# Designing a minibinder against an IrrE-like domain

How can a small protein cover nonpolar side chains while satisfying the backbone groups and charges beside them? That is the problem posed by the strands, loops and helices of this site on an IrrE N-terminal-like domain-containing protein from Dellaglioa. All structures and binding outcomes here are computed, not measured.

Target: MSMYLEIKDTLLSIAAKNNITVIENEMLTADNPDIAVINNRGILMNVNASTDVSYLYRMAHELSHILYGDSDSQTAYQFSPYSRKKEEINAHRNAIKLLMSIQMPTNPNTFMEYYNVPEWLLSDVEREFKKQLD

Starting binder: PPPRLSDDERREILREALRERLGGSDADDEETIEIYVDAILKFLAASGDKSDAASAIAALRIR

Co-folded model of the target and the binder:
């Protein structure tokens, strides 16, 4: 089984064990976004999306909103642009942590290349890589 | 307890909210809207079919 499929199966298994409904839609067009409904623990992934980041990274990011989001900041999410930005940054950091825990990369640049991680997150990838080496 | 909304009422609430949140030309594509509506209705059903579809939209994260 390919590395891609192993990581994807692991993400889907984590979702199932945590009562998260994941729908992978093949009918949306390339410019349609993924969505998450955090309170109802659901994620719709657009298989056809044309985005800067890889499909697996997008899935981990959406899962991170539901798995690791703080209930207090998520309650404020709809009322505060600051809380929305904080939640998104935390979701990125938790997605990096989650993906490294599933499969440790050879080095930070390998992680960045495999998942097409946005460059502004490089320092977060480096920090998490060092943290998981101990 | 307040009565549950009909399926048609829930769909229309979701359509209107999705048109607003997706914005632009995506809001005019009925096929796209229905795909998102169907997905959200599945999430509502899986979570015990909460009575307030508008609350689901308020917690909706896009992208």
């Amino acid at each position: 089984m390919s590395m891609y499929l192993e990581i994807k199966d692991t993400l889907l298994s984590i979702a199932a064990k945590n009562n998260i409904t994941v729908i992978e839609n093949e009918m949306l067009t390339a410019d349609n976004p993924d969505i998450a409904v955090i309170n109802n623990r659901g994620i719709l992934m657009n298989v056809n999306a044309s985005t800067d980041v890889s499909y697996l990274y997008r899935m981990a990011h959406e899962l991170s909103h539901i798995l690791y989001g703080d209930s207090d900041s998520q309650t404020a999410y709809q009322f505060s642009p600051y809380s929305r930005k904080k939640e998104e940054i935390n979701a990125h950091r938790n997605a990096i942590k989650l993906l490294m825990s599933i499969q440790m990369p050879t080095n930070p640049n390998t992680f960045m290349e495999y998942y097409n991680v946005p460059e502004w997150l490089l320092s977060d990838v480096e920090r998490e890589f060092k943290k998981q080496l101990d | 307890p307040p009565p549950r909304l009909s399926d048609d009422e829930r769909r229309e609430i979701l359509r209107e909210a999705l048109r607003e949140r997706l914005g632009g030309s995506d809001a005019d594509d009925e096929e796209t809207i229905e795909i998102y509506v169907d997905a959200i209705l599945k999430f509502l059903a899986a979570s015990g079919d909460k009575s307030d579809a508008a609350s689901a939209i308020a917690a909706l994260r896009i992208r």

Each mutant carries substitutions in the binder and is compared with the incumbent, the best design so far.

## 1. Positions 36 and 56

Q: What happens with tryptophan in place of Tyr36 and threonine in place of Ala56?

A: The mutant is far inferior by the score and has no reliable pose. Tyr36, on the second helix, normally contacts target Leu28, Ile35 and Leu44 and hydrogen-bonds to the target's Pro33 backbone. Tryptophan may fit poorly there, though threonine could also contribute.

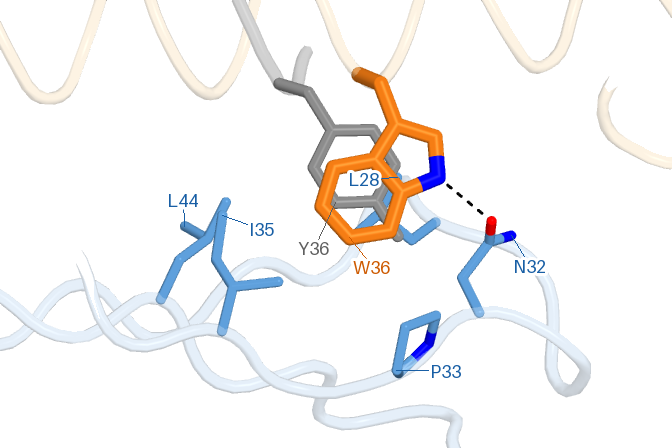
Tryptophan (orange) in place of Tyr36 (gray), with target Leu28, Pro33, Ile35 and Leu44 (blue). Here and below, any dashes link polar atoms that lie close in one sampled model; the text follows the consensus of the predictions, so the two can differ.

## 2. Positions 43 and 61

Q: How does glutamine in place of Phe43 fare with phenylalanine in place of Arg61?

A: It is far inferior, and its placement is uncertain. The pair removes a ring covering target Thr21, Ile23, Val37, Gly42, Ile43 and Leu44, along with salt bridges to target Glu62 and Glu88.

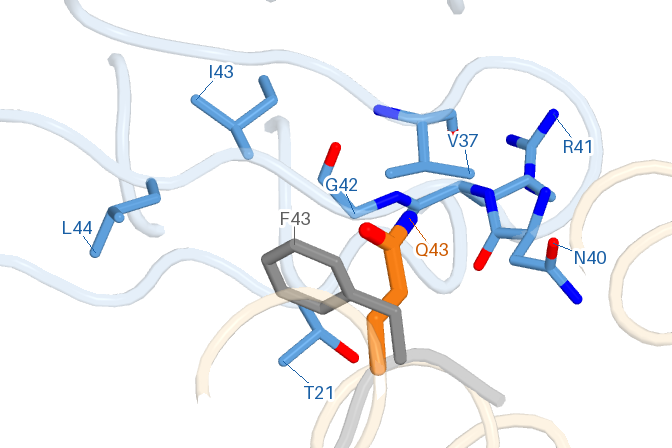
Glutamine in place of Phe43, overlaid on the earlier pose near target Val37 and Leu44.

## 3. Positions 32 and 61

Q: What about serine in place of both Thr32 and Arg61?

A: The score is essentially unchanged, so the incumbent stays. Ser32 hydrogen-bonds to target Asn32. On the binder's short strand, Ser61 trades salt bridges for hydrogen bonds to target Glu62 and the Ala36 backbone, suggesting that the charge is dispensable.

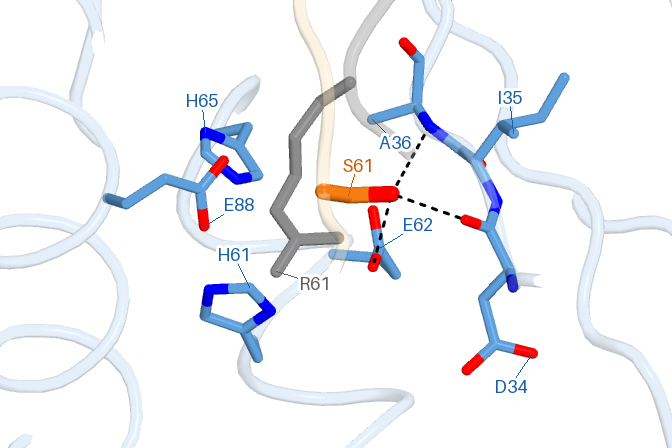
Serine in place of Arg61, shown in the new pose with target Ala36, Glu62 and Glu88.

## 4. Positions 50 and 59

Q: What follows from threonine in place of Lys50 and serine in place of Ala59?

A: This mutant is superior by the score and becomes the incumbent. Ala59, on the third helix, merely rests against target Asn39, whereas serine hydrogen-bonds to the backbone of target Ile38 and Asn39. Position 50 makes no lasting contact either way, so serine is the likelier cause.

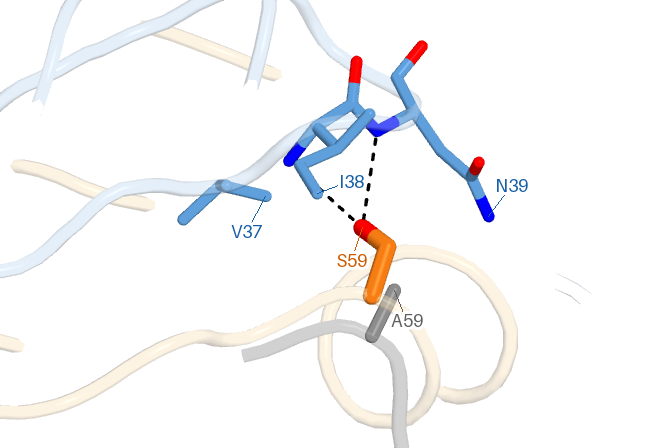
Serine in place of Ala59, with target Ile38 and Asn39.

## 5. Positions 56 and 62

Q: How do methionine in place of Ala56 and glutamate in place of Ile62 compare?

A: They are inferior by the score. Met56 finds no stable partner, and position 62 leaves target Pro33 for Gln78. The binder shifts and Ser59 loses its bonds to target Ile38, perhaps because a nonpolar anchor has become charged.

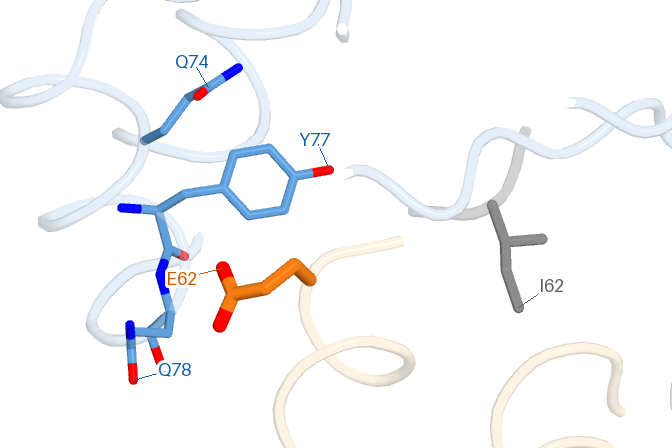
Glutamate in place of Ile62, shown in the new pose with target Tyr77 and Gln78.

## 6. Positions 39 and 59

Q: What comes of valine in place of Ala39 and glutamine in place of Ser59?

A: The result is inferior. Valine adds contact with target Ile23, but glutamine keeps only the bond between its own backbone and target Ile38. Its longer side chain may be unable to mimic serine's hydroxyl.

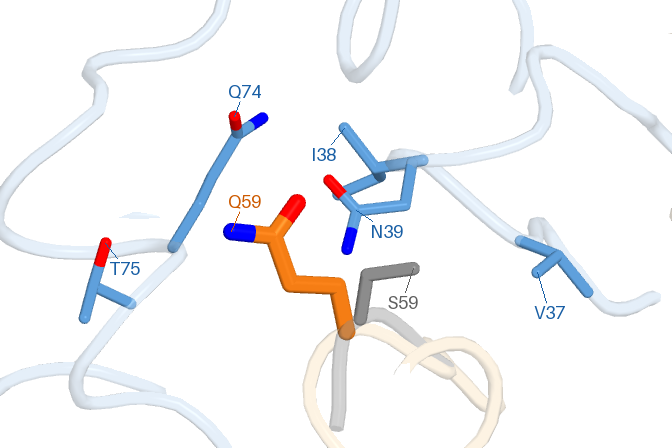
Glutamine in place of Ser59, with target Ile38 and Asn39.

## 7. Positions 36 and 56

Q: What if the binder has arginine in place of Tyr36 and histidine in place of Ala56?

A: It is far inferior, with no dependable pose to inspect. Charge plausibly suits Tyr36's nonpolar surroundings poorly, and histidine might crowd target Val37 and Asn40, which Ala56 only grazes.

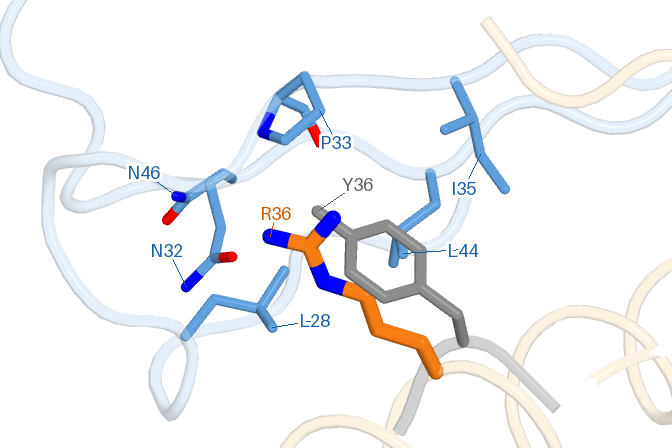
Arginine in place of Tyr36, overlaid on the earlier pose near target Leu28, Ile35 and Leu44.

## 8. Positions 43 and 47

Q: How does leucine in place of both Phe43 and Ser47 perform?

A: By the score, it is far inferior. Leu43 misses target Ile43 and Leu44, which the ring reaches, and Leu47 cannot make serine's hydrogen bond to target Asn40.

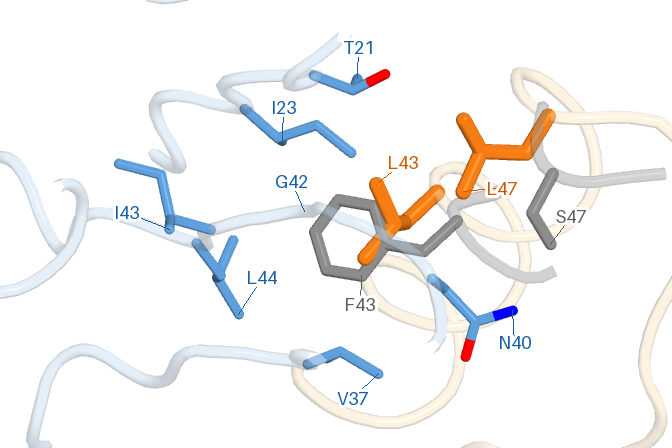
Leucine in place of Phe43 and Ser47, with target Ile23, Val37, Asn40 and Leu44.

## 9. Positions 44 and 62

Q: What results from tyrosine in place of Leu44 and phenylalanine in place of Ile62?

A: The mutant is inferior. Phe62 keeps target Pro33 and adds Ile35, but Tyr44 only brushes target Asn40, where leucine sits snugly. Binder Arg61 also loses its salt bridge, which in the incumbent is to target Glu87.

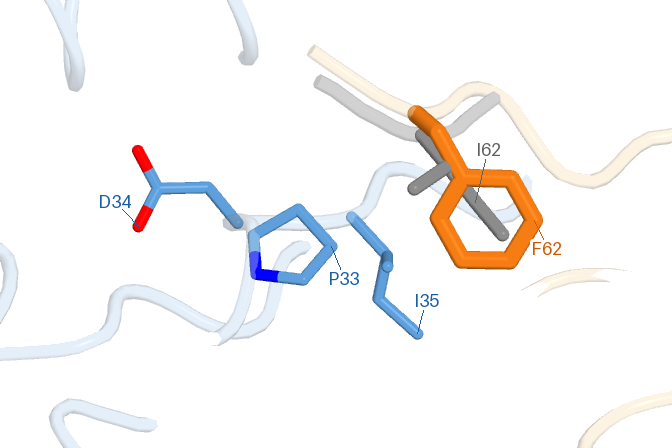
Phenylalanine in place of Ile62, with target Pro33 and Ile35.

## 10. Positions 47 and 63

Q: What about glycine in place of Ser47 and alanine in place of Arg63?

A: The score is about level, and neither is kept. Glycine gives up the hydrogen bond to target Asn40, while the terminal residue moves from target Pro33 to pair with the Asp34 backbone. Neither original side chain appears essential.

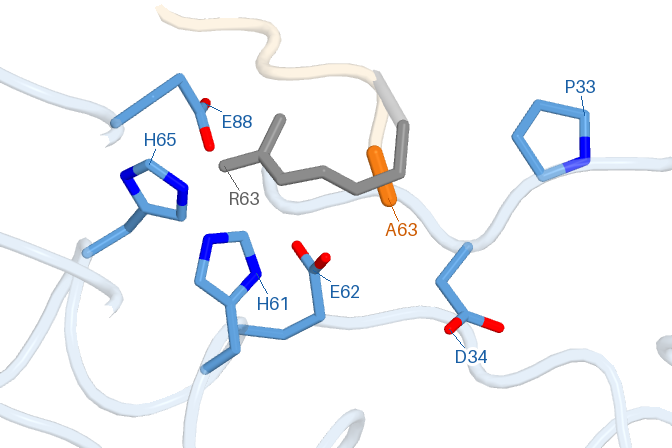
Alanine in place of Arg63, with target Pro33 and Asp34.

## 11. Positions 36 and 43

Q: How does histidine in place of Tyr36 fare with methionine in place of Phe43?

A: The pair is far inferior by the score. Histidine loses the hydrogen bond to target Pro33, and methionine misses target Ile23. Binder Ile40 also loses its contacts, suggesting that the second helix sits less closely.

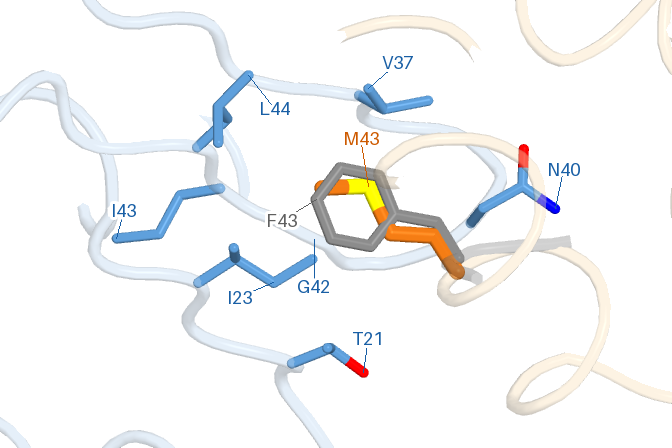
Methionine in place of Phe43, with target Thr21, Ile23, Val37 and Leu44.

## 12. Positions 35 and 59

Q: What follows from alanine in place of Ile35 and phenylalanine in place of Ser59?

A: This mutant is far inferior. Alanine keeps target Leu28 but no longer reaches Met27. Phe59 lies against target Gln74, giving up all of serine's bonds to Ile38 and Asn39.

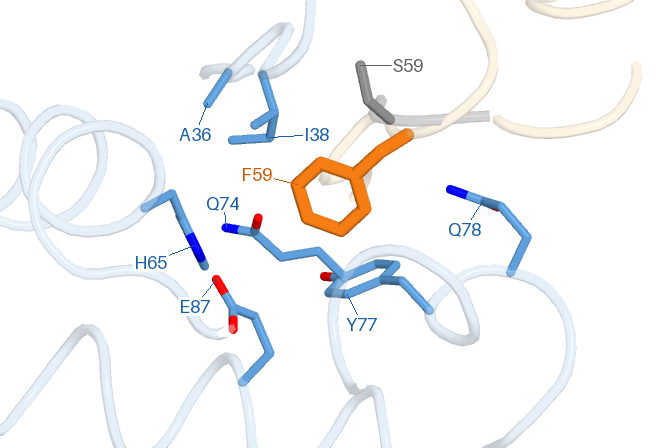
Phenylalanine in place of Ser59, with target Ile38, Gln74 and Tyr77.

## 13. Positions 29 and 59

Q: What happens with serine in place of Asp29 and alanine in place of Ser59?

A: The outcome is inferior by the score. Loop position 29 has no persistent contact in either form. Alanine loses the bonds to target Ile38 and Asn39, and binder Ser55 also releases Asn39, supporting a role for the Ser59 hydroxyl.

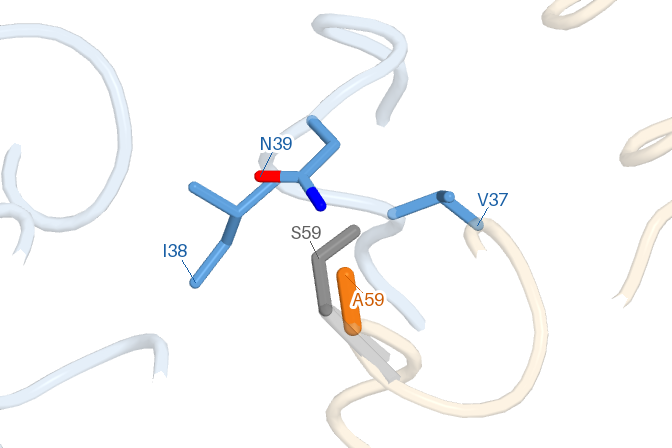
Alanine in place of Ser59, with target Ile38 and Asn39.

## 14. Positions 36 and 63

Q: How do leucine in place of Tyr36 and alanine in place of Arg63 compare?

A: They are inferior. Of tyrosine's target partners, leucine retains only Leu28. Ala63 again pairs with target Asp34, and its tolerance in mutant 10 points to the missing tyrosine as the likely cost.

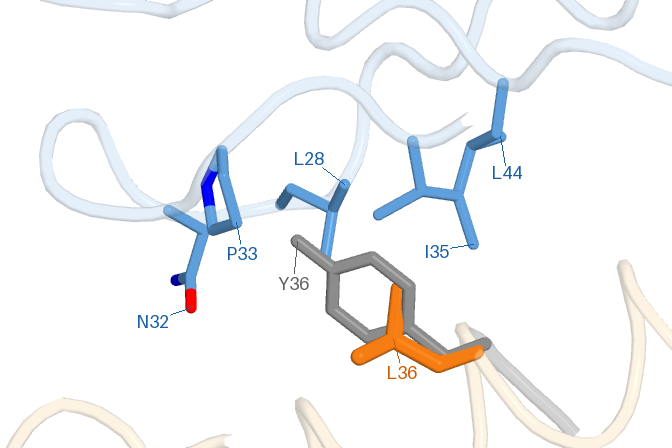
Leucine in place of Tyr36, with target Leu28, Pro33, Ile35 and Leu44.

## 15. Positions 14 and 63

Q: What comes of alanine in place of Leu14 and histidine in place of Arg63?

A: The mutant is inferior by the score. Histidine hydrogen-bonds to target Glu62, His65 and Glu88, yet binder Leu22 and Ile40 lose their contacts. Leu14, on the first helix, has no regular target partner, so shortening it may loosen the binder's own fold.

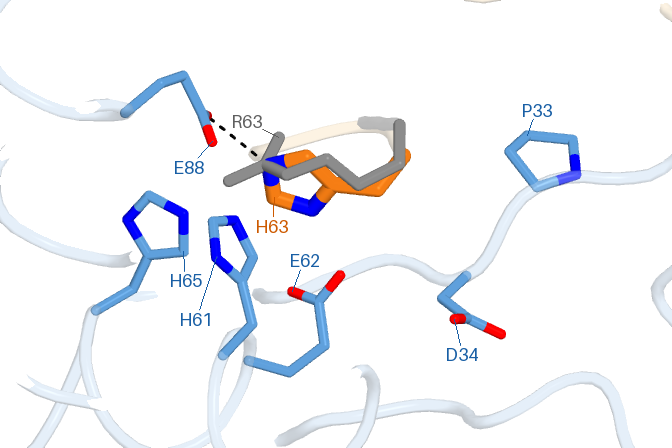
Histidine in place of Arg63, with target His61, Glu62, His65 and Glu88.

## 16. Positions 35 and 43

Q: What if the binder has asparagine in place of Ile35 and histidine in place of Phe43?

A: It is far inferior and cannot be placed with confidence. Both substitutions put polar groups at positions that face largely nonpolar target surface, where they probably lack partners to replace water.

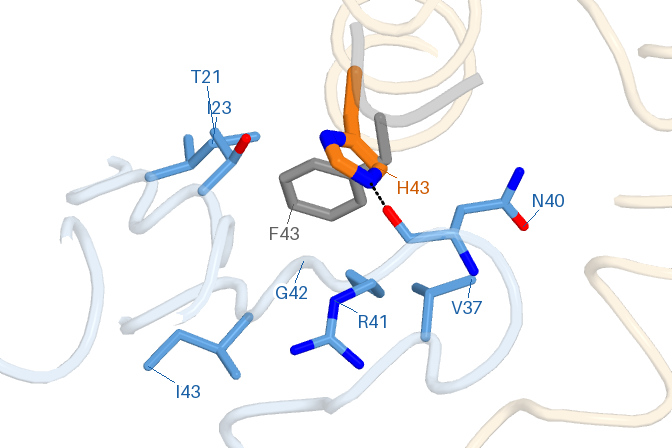
Histidine in place of Phe43, with target Thr21, Ile23 and Val37.

## 17. Positions 39 and 43

Q: How does leucine in place of both Ala39 and Phe43 perform?

A: By the score, it is inferior. Leu39 gains target Ile23 and Asn25, but Leu43 misses target Ile43, and binder Tyr36 loses target Leu44. Added bulk nearby does not seem to replace the ring.

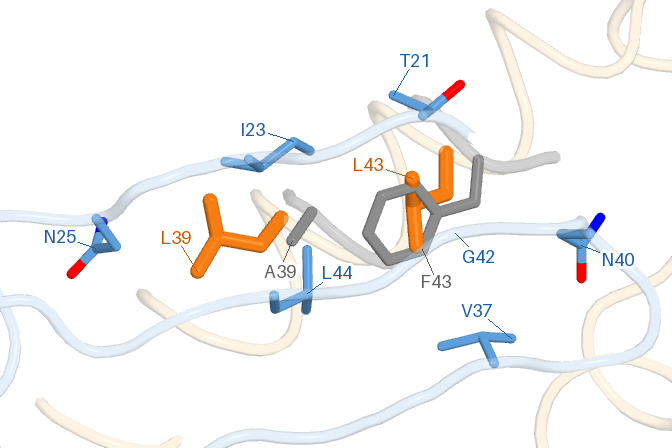
Leucine in place of Phe43 and Ala39, with target Ile23, Asn25, Val37 and Leu44.

## 18. Positions 40 and 43

Q: What results from glycine in place of Ile40 and serine in place of Phe43?

A: The mutant is far inferior, with no credible pose. The pair strips away side chains covering target Ile35, Val37 and their neighbors, and glycine may also weaken the helix.

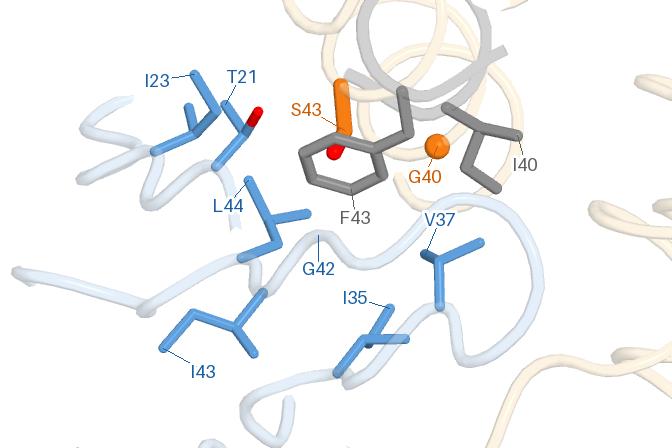
Serine in place of Phe43 and glycine in place of Ile40, with target Ile35, Val37 and Leu44.

## 19. Positions 26 and 63

Q: What about threonine in place of Asp26 and histidine in place of Arg63?

A: This pair is superior by the score and is kept. Thr26, in a loop, hydrogen-bonds to target Asn32, where aspartate has no steady partner. His63 leaves target Pro33, pairs with the Asp34 backbone, touches His61 and hydrogen-bonds to Glu62, His65 and Glu88. Mutant 15 has the same histidine contacts, which suggests that Ala14 is the liability there, but neither substitution here is tested alone.

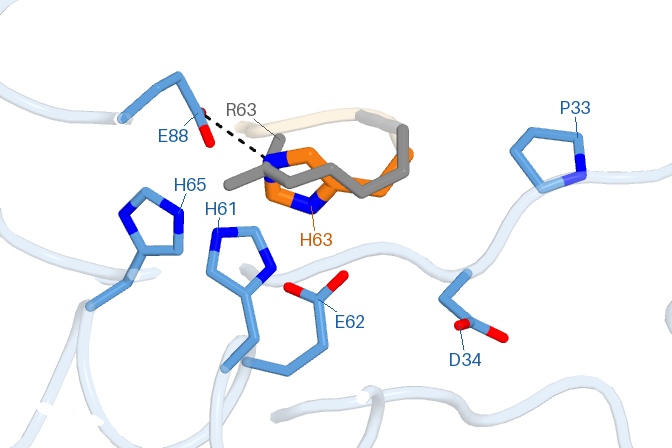
Histidine in place of Arg63, with target Asp34, Glu62, His65 and Glu88.

## What the target wants

Mutant 19 is the best overall, carrying Thr26, Thr50, Ser59 and His63. It is far superior to the start by the score, and its predicted interface is confident.

Final binder: PPPRLSDDERREILREALRERLGGSTADDEETIEIYVDAILKFLAASGDTSDAASAIASLRIH

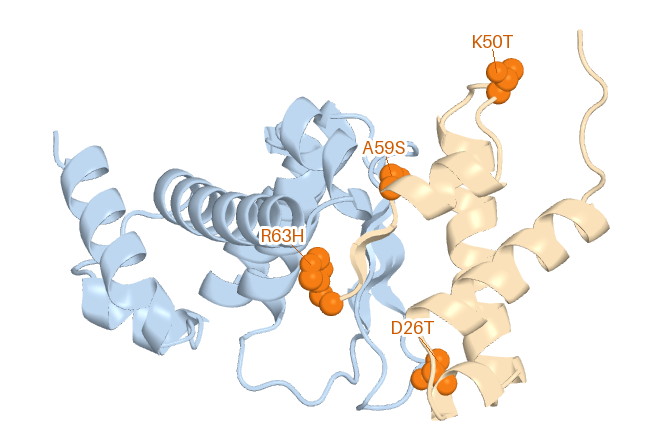
The final complex, with the target pale blue, the binder pale orange and side chains that differ from the start as orange spheres.

The predictions favor a nonpolar face on the binder's second helix. Phe43 covers the target strands around Ile23, Val37 and Leu44, while Tyr36 combines ring packing with a hydrogen bond to the target's Pro33 backbone. Binder Ile35 and Ile40 complete that face. Every mutant replacing any of these is inferior, although always with a second substitution present.

Around that core, the predictions favor compact polar groups: serine at 59 for the backbone of target Ile38 and Asn39, threonine at 26 for target Asn32, and histidine at 63 for target Glu62, His65 and Glu88. Binder positions 47 and 61 appear more forgiving.

The models argue against replacing either aromatic anchor, enlarging Ser59 or removing its hydroxyl. More tentatively, they discourage charge at binder position 62, added bulk at 39, 44 or 56, and trimming Leu14.